The surface that this nanobody covers on an alphaproteobacterial phosphohistidine phosphatase is built mainly from loops and neighbouring helices, where basic side chains lie among aspartates and aromatic rings.

Target sequence: MPELLILRHAKSDWGDDSLSDFDRPLNKRGRRDAPRMGKVIAQIGAPDLILASPARRVVETLEGVAENCEIPPPRYLRQLYGAATADLVTILREIAPGTPRAMIAGHNPGLHWLAMSLTRDDPSATVLAAKYPTAALAHISFEGDWDRLGESRGRLLQFTRPRDL

Starting nanobody: QWQLVESGGGLVQAGGSLRLSCTASGFTSRNYQYGWYRQTAGNEREWVAWIGTRGMTEYADSVKGRFTISRDNAKNTVYLQMNSLKPEDTAVYYCAAEGPDPEDEDDVIYWGQGTPVTVSS

The predicted pose of the binder on its target:
């Protein structure tokens, strides 16, 4: 069964009014939390493929993850910046058949709603209904292959937030 | 208490225009970036446009060249000018404010109640 890791970027810095949303970096807490989530990902097992928004805060999150997990070079896709859940599903369905584990890194509300949509038939996934905080990671397995993602049954294997650590 | 109130929605013919407004009250609007999302029938909300505190703008590819976001800080109001409207632009449009939550360890999006837009063919 293929596995999907869904990673929301770590906490961003709102202190520089001169920056665009795209260029907004992590704050001090985000730079601390991203490597901690790298340890969590290493314990699960590194993804074979990473698809990511090129927004600065996502790039910096993955740089932090890489401090504690040996990951493949992320594939940065502009269309993941602010993507709706339906667009995320379309992109994920294009992952090569048989890929065992992929990670998608990006933004709310798209990632939060993706995680809920994929696990809609899993009674243990009710924890997702409340919040999907910065640096949160959902670990999901689903039936079939990537071309059936969103139609097949998904199961939430683990949901980890920095406050859980 | 904070509040975001949208207005300006309605029924319009394809090719027409609408201007949406969003007025913020009850918190310091300078510290937040503002934007618009929309929700079509059977789907989740999708991002449309953002405007930063100093007026830097960003748009979803589907609306570039047709929609313009602007803000008037004196009126605490954000606008979305929607031109060359298409039936696929039919949605409920939500104003959003994103920034730090002073009471939580998260970045938060605050939502308005939404204003419906219908584009008839």
């Amino acid at each position: 069964m293929p596995e999907l890791l869904i990673l929301r970027h770590a906490k961003s810095d709102w202190g520089d009014d001169s920056l665009s949303d795209f260029d907004r970096p992590l704050n001090k807490r985000g730079r601390r939390d991203a490597p901690r989530m790298g340890k969590v990902i290493a314990q699960i097992g590194a993804p074979d493929l990473i698809l990511a928004s090129p927004a600065r805060r996502v790039v910096e999150t993955l740089e932090g993850v890489a401090e504690n997990c040996e990951i493949p070079p992320p594939r940065y896709l502009r269309q993941l910046y602010g993507a709706a859940t339906a667009d995320l599903v379309t992109i994920l369905r294009e992952i090569a058949p048989g890929t065992p584990r992929a990670m998608i890194a990006g933004h709310n509300p798209g990632l939060h709603w993706l995680a809920m949509s994929l696990t809609r038939d899993d009674p243990s996934a009710t924890v997702l209904a409340a919040k999907y905080p910065t640096a949160a990671l959902a670990h999901i397995s689903f039936e079939g292959d990537w071309d059936r993602l969103g139609e097949s049954r998904g199961r939430l294997l683990q949901f980890t937030r920095p406050r859980d650590l | 208490q904070w509040q975001l109130v949208e207005s300006g929605g309605g029924l319009v013919q394809a090719g027409g225009s609408l201007r949406l407004s969003c007025t913020a009250s009850g918190f310091t609007s300078r510290n937040y970036q503002y934007g618009w999302y929309r929700q079509t029938a059977g789907n989740e909300r999708e991002w449309v446009a953002w405007i930063g505190t100093r007026g830097m703008t960003e748009y979803a590819d589907s609306v570039k060249g047709r929609f313009t976001i602007s803000r008037d800080n004196a009126k605490n109001t954000v606008y979305l000018q929607m031109n060359s409207l298409k039936p696929e632009d039919t949605a409920v449009y939500y104003c959003a404010a994103e920034g730090p939550d002073p009471e939580d360890e998260d970045d938060v999006i605050y939502w308005g109640q939404g204003t419906p837009v219908t584009v008839s063919s």

Residues are numbered sequentially along each chain, not by an antibody scheme. All structures and binding outcomes here are computed predictions, not measurements.

In the first trial, D107N is predicted to be an affinity-reducing substitution. The binder's Asp107, in CDR3, forms a salt bridge with target Lys11 and hydrogen bonds with target Arg8, Ser12 and Trp14. The variant cannot be placed reliably, but asparagine preserves the size, which points to the lost charge as the cause.

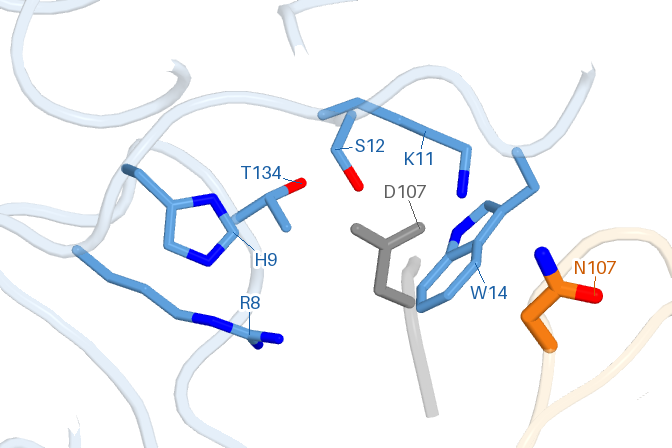
D107N laid onto the earlier pose, with the old side chain gray, the new one orange and target residues, including Lys11, Ser12 and Trp14, blue. The close-ups each come from a single predicted structure, whose polar contacts are dashed; the text counts only contacts that most of the models share.

Following N31R/M56G/E105G, the modelled complex is far more stable, and this variant becomes the working design. Arg31 in CDR1 grazes target Trp14, while Gly56 in CDR2 gives up methionine's contact with target Ser20. In CDR3, Gly105 trades a salt bridge and other contacts with target Arg29 for a backbone hydrogen bond to target Lys11. Glycine may let the loops settle differently, but no single substitution can be credited.

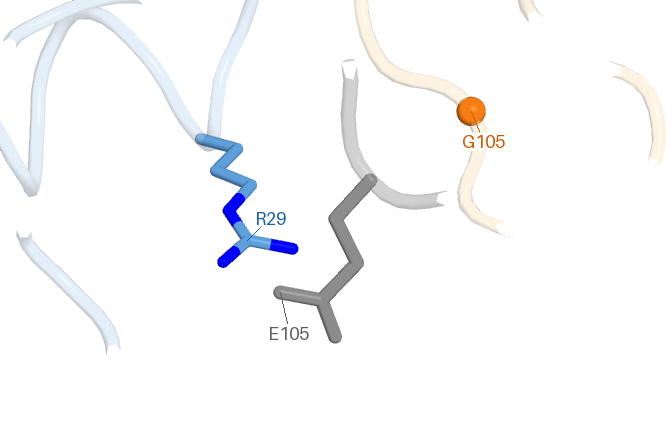
E105G beside target Arg29.

With R31K/E58D/D106P, the binder's predicted hold is far looser. In the working design, Arg31 brushes target Trp14, Glu58 in CDR2 rests against target Tyr81, and Asp106 in CDR3 lies against target Pro133 and hydrogen-bonds to target Thr134. Proline would remove those bonds and constrain the loop, although no dependable structure emerges and the three effects cannot be separated.

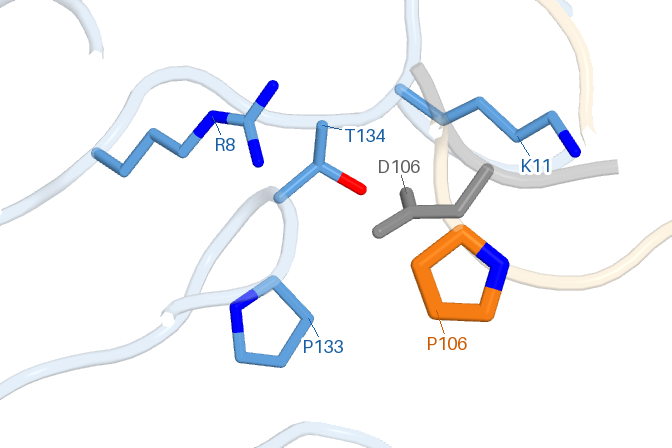
D106P with target Arg8, Lys11, Pro133 and Thr134.

After D107E, the computed affinity is lower. Glutamate keeps the hydrogen bonds to target Arg8, Ser12 and Trp14, but its salt bridge moves from target Lys11 to Arg24, and the binder's Gly105 also loses its bond to that lysine. Taken with D107N, this suggests that the site favors both aspartate's charge and its short reach.

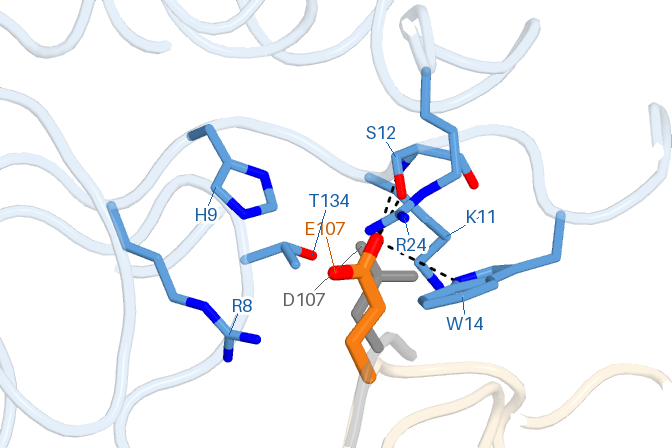
D107E among target Lys11, Ser12, Trp14 and Arg24.

The R30K/Q33N/D106N change is expected to hurt binding greatly. In CDR1, Arg30 only skims target Asp17, whereas Gln33 lies against target Trp14 and hydrogen-bonds to target Asp21 and Arg24. Shortening Gln33 or neutralising the binder's Asp106 could each be costly, but the variant's position is too uncertain to reveal new contacts.

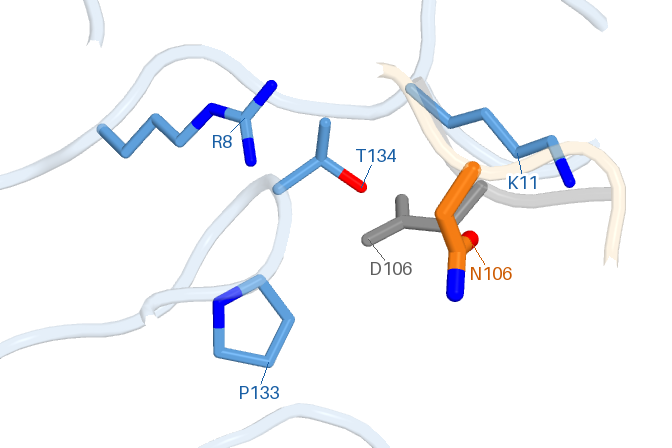
D106N with target Arg8, Lys11, Pro133 and Thr134.

The Q33R/E98R/D107E variant is predicted to be strongly affinity-reducing. The binder's Gln33 and Glu98, the latter in CDR3, both contact target Trp14 and Arg24, with Glu98 forming a salt bridge to the arginine. No credible arrangement is found for the variant. Two new positive charges near target Arg24 plausibly compound the cost of D107E.

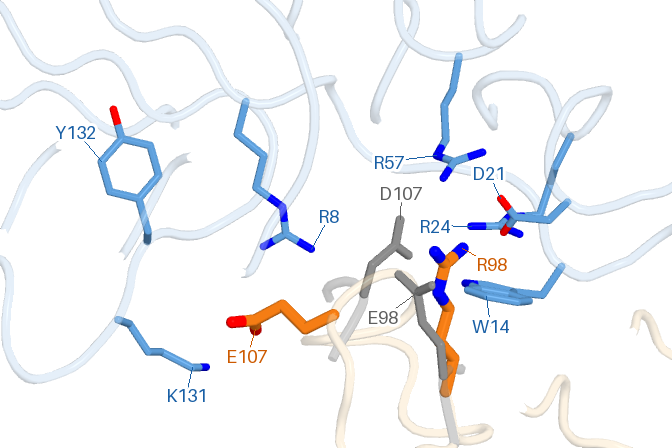
D107E and E98R laid onto the earlier pose, near target Arg8, Trp14, Asp21 and Arg24.

Following Q33W, the computed complex is much less stable. Tryptophan is unlikely to reproduce glutamine's hydrogen bonds to target Asp21 and Arg24, and its rings may be too bulky beside target Trp14, though the resulting geometry remains unresolved.

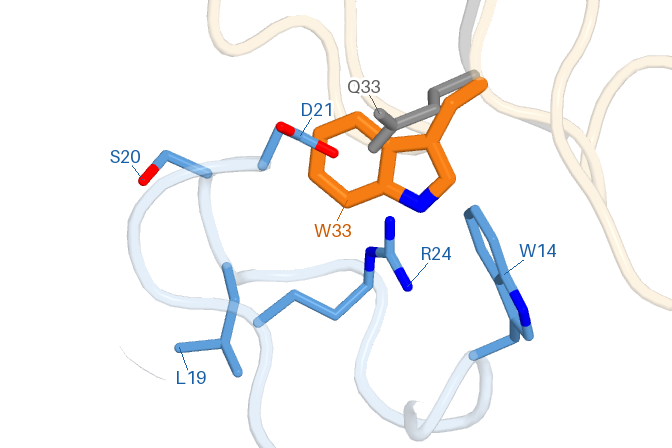
Q33W near target Trp14, Asp21 and Arg24.

With D101F, the modelled grip on the target is far looser. Asp101 in CDR3 makes only glancing contact with target Lys131, and the variant has no well-defined placement, so the contacts do not explain a loss this large.

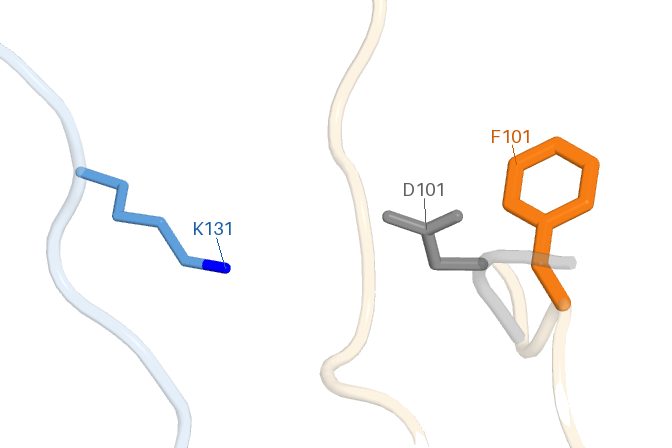
D101F beside target Lys131.

After Q33I, the predicted affinity is higher, and the substitution joins the working design. Isoleucine gives up the hydrogen bonds to target Asp21 and Arg24 but still sits against target Trp14 and Asp21, and the binder's Arg31 now settles onto that tryptophan. A compact hydrophobic side chain appears to suit the neighbouring indole well enough to outweigh the lost polar bonds.

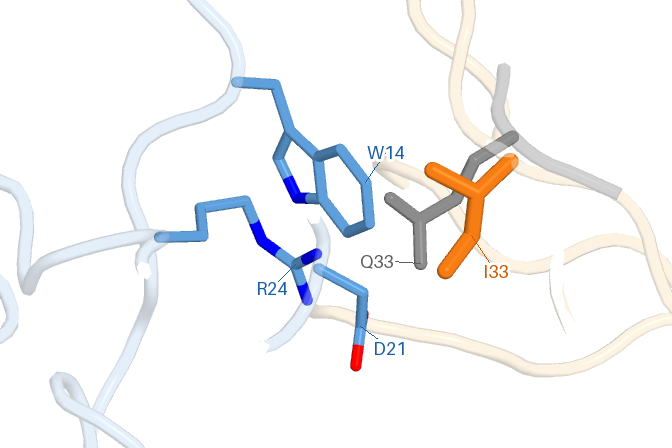
Q33I with target Trp14, Asp21 and Arg24.

The I33F change is computed to hurt binding severely. Phenylalanine retains isoleucine's contacts with target Trp14 and Asp21 and also reaches target Ser20 and Arg24. Given the result with tryptophan, these additional contacts probably reflect crowding by a rigid ring.

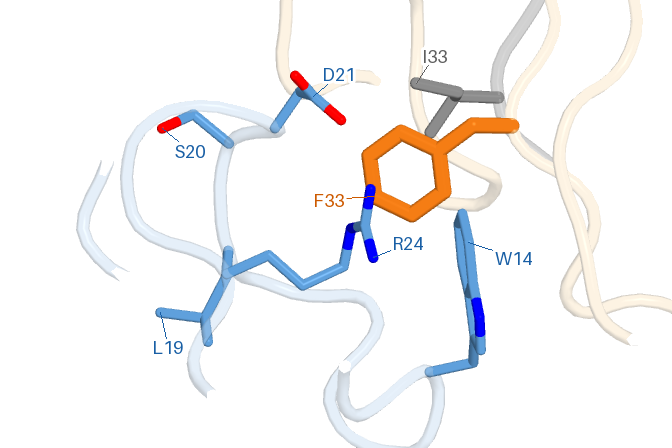
I33F with target Trp14, Ser20, Asp21 and Arg24.

The I33R/T53R/D107E variant is modelled as sharply affinity-reducing. Arg33 gains a salt bridge with target Asp21 but approaches the like charges of target Arg24 and Arg57. In CDR2, Arg53 replaces threonine's packing against target Asp17 with a salt bridge, while the binder's Arg54 loses its own bridge to that residue. The binder's Glu107 again exchanges target Lys11 for Arg24. Each new ion pair thus comes with repulsion or displaces an old one, which may account for the combined loss.

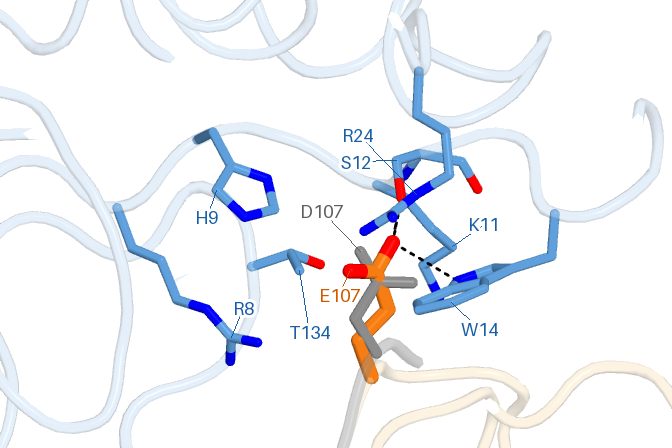
D107E with target Arg8, Lys11, Trp14 and Arg24.

Following D107P, the complex is expected to be far less stable. Proline lacks both the carboxylate that engages target Lys11, Ser12 and Trp14 and a backbone amide hydrogen, and it may distort CDR3. No trustworthy bound structure is obtained.

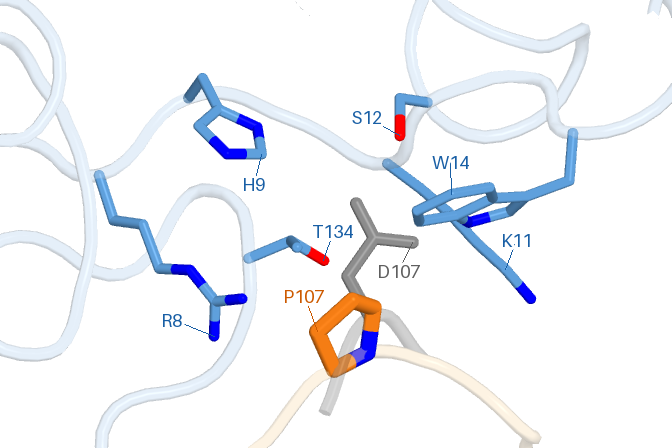
D107P among target Arg8, Lys11, Ser12 and Trp14.

With G52A, the predicted hold is far tighter, and the working design takes up the substitution. Gly52 in CDR2 has no persistent target contact, whereas alanine lightly touches target Asp17, Leu19 and Ser20. Such slight contacts hardly explain the gain alone; the methyl group may fill a small gap or steady the binder's loop.

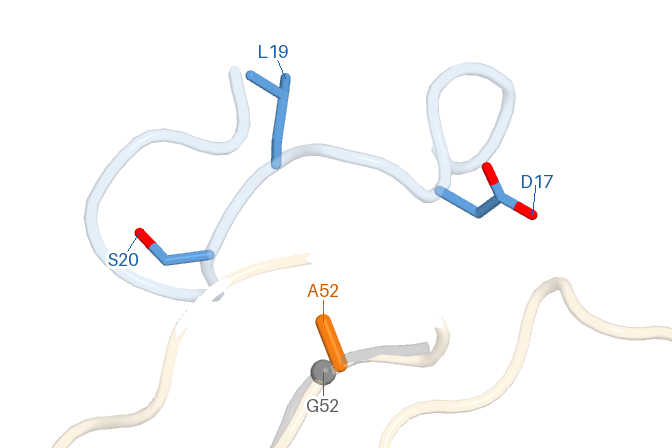
G52A beside target Asp17, Leu19 and Ser20.

After D106K, the computed affinity is much lower. In the working design, Asp106 now forms salt bridges with target Arg8 and Arg29 alongside its hydrogen bonds to target Thr134. The variant cannot be positioned with confidence, but lysine would presumably turn attraction to those arginines into repulsion.

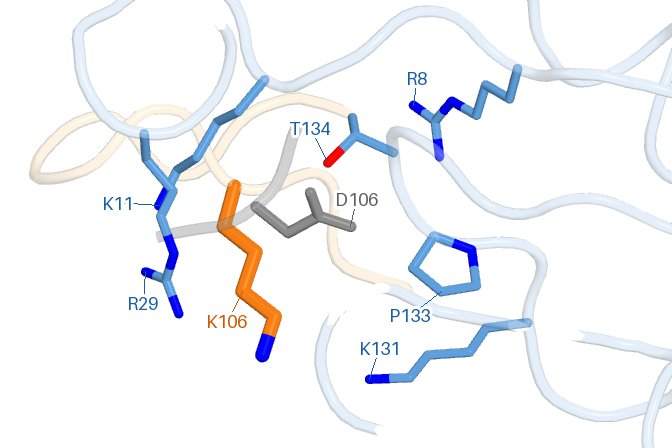
D106K with target Arg8, Arg29, Pro133 and Thr134.

The E58Q change is predicted to hurt binding. Glutamine preserves glutamate's hydrogen bond to target Ser20 and its packing against target Phe22 and Tyr81, but loses the salt bridge with target Arg78. Elsewhere, the binder's Arg54 loses a backbone hydrogen bond with target Asp17, and its Asp101 a salt bridge with target Lys131. Since the shape scarcely changes, the charge probably matters.

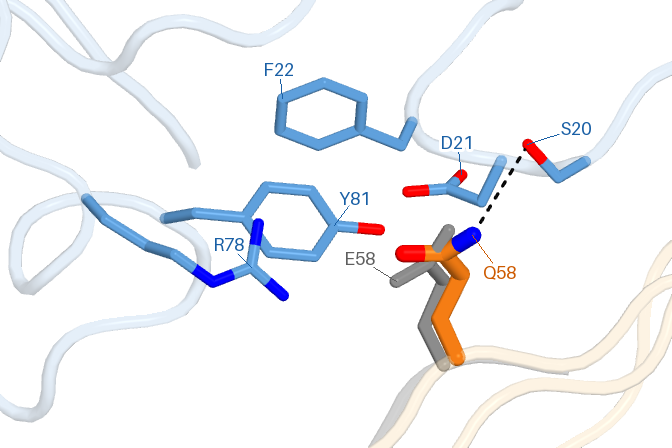
E58Q with target Ser20, Phe22, Arg78 and Tyr81.

The best design overall carries N31R/Q33I/G52A/M56G/E105G. Its interface is modelled with confidence, and it is predicted to bind far better than the starting nanobody.

Final sequence: QWQLVESGGGLVQAGGSLRLSCTASGFTSRRYIYGWYRQTAGNEREWVAWIATRGGTEYADSVKGRFTISRDNAKNTVYLQMNSLKPEDTAVYYCAAEGPDPEDGDDVIYWGQGTPVTVSS

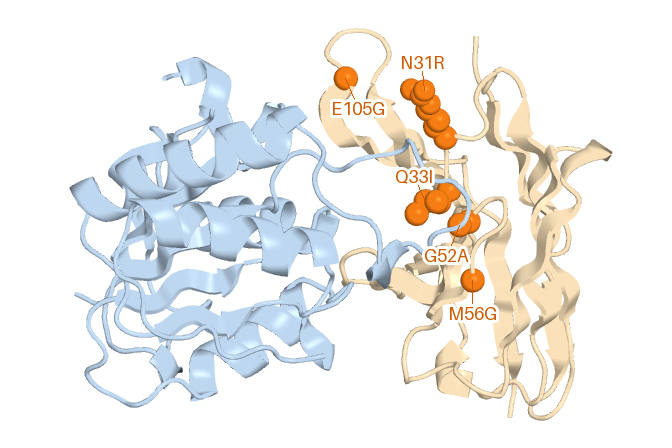
The whole final complex, with the target pale blue, the binder pale orange and side chains that differ from the start as orange spheres.

Against this target, the predictions favor a binder whose CDR3 presents aspartates at positions 106 and 107, the first facing target Arg8, Arg29 and Thr134, the second target Lys11, Ser12 and Trp14. They also favor keeping the binder's Asp101 near target Lys131 and its Glu58 near target Arg78. Beside target Trp14, position 33 does best with compact, hydrophobic isoleucine, and position 52 prefers alanine to glycine. The binder's Arg31, Gly56 and Gly105 are supported only as a group, and its framework contacts with target Tyr81, Pro109 and Trp113 remain untested. The predictions disfavor aromatic rings at 33 and 101, lysine at 106, and neutralising, lengthening or rigidifying residue 107. Arginine at 33 is also suspect, although it appears only alongside other substitutions.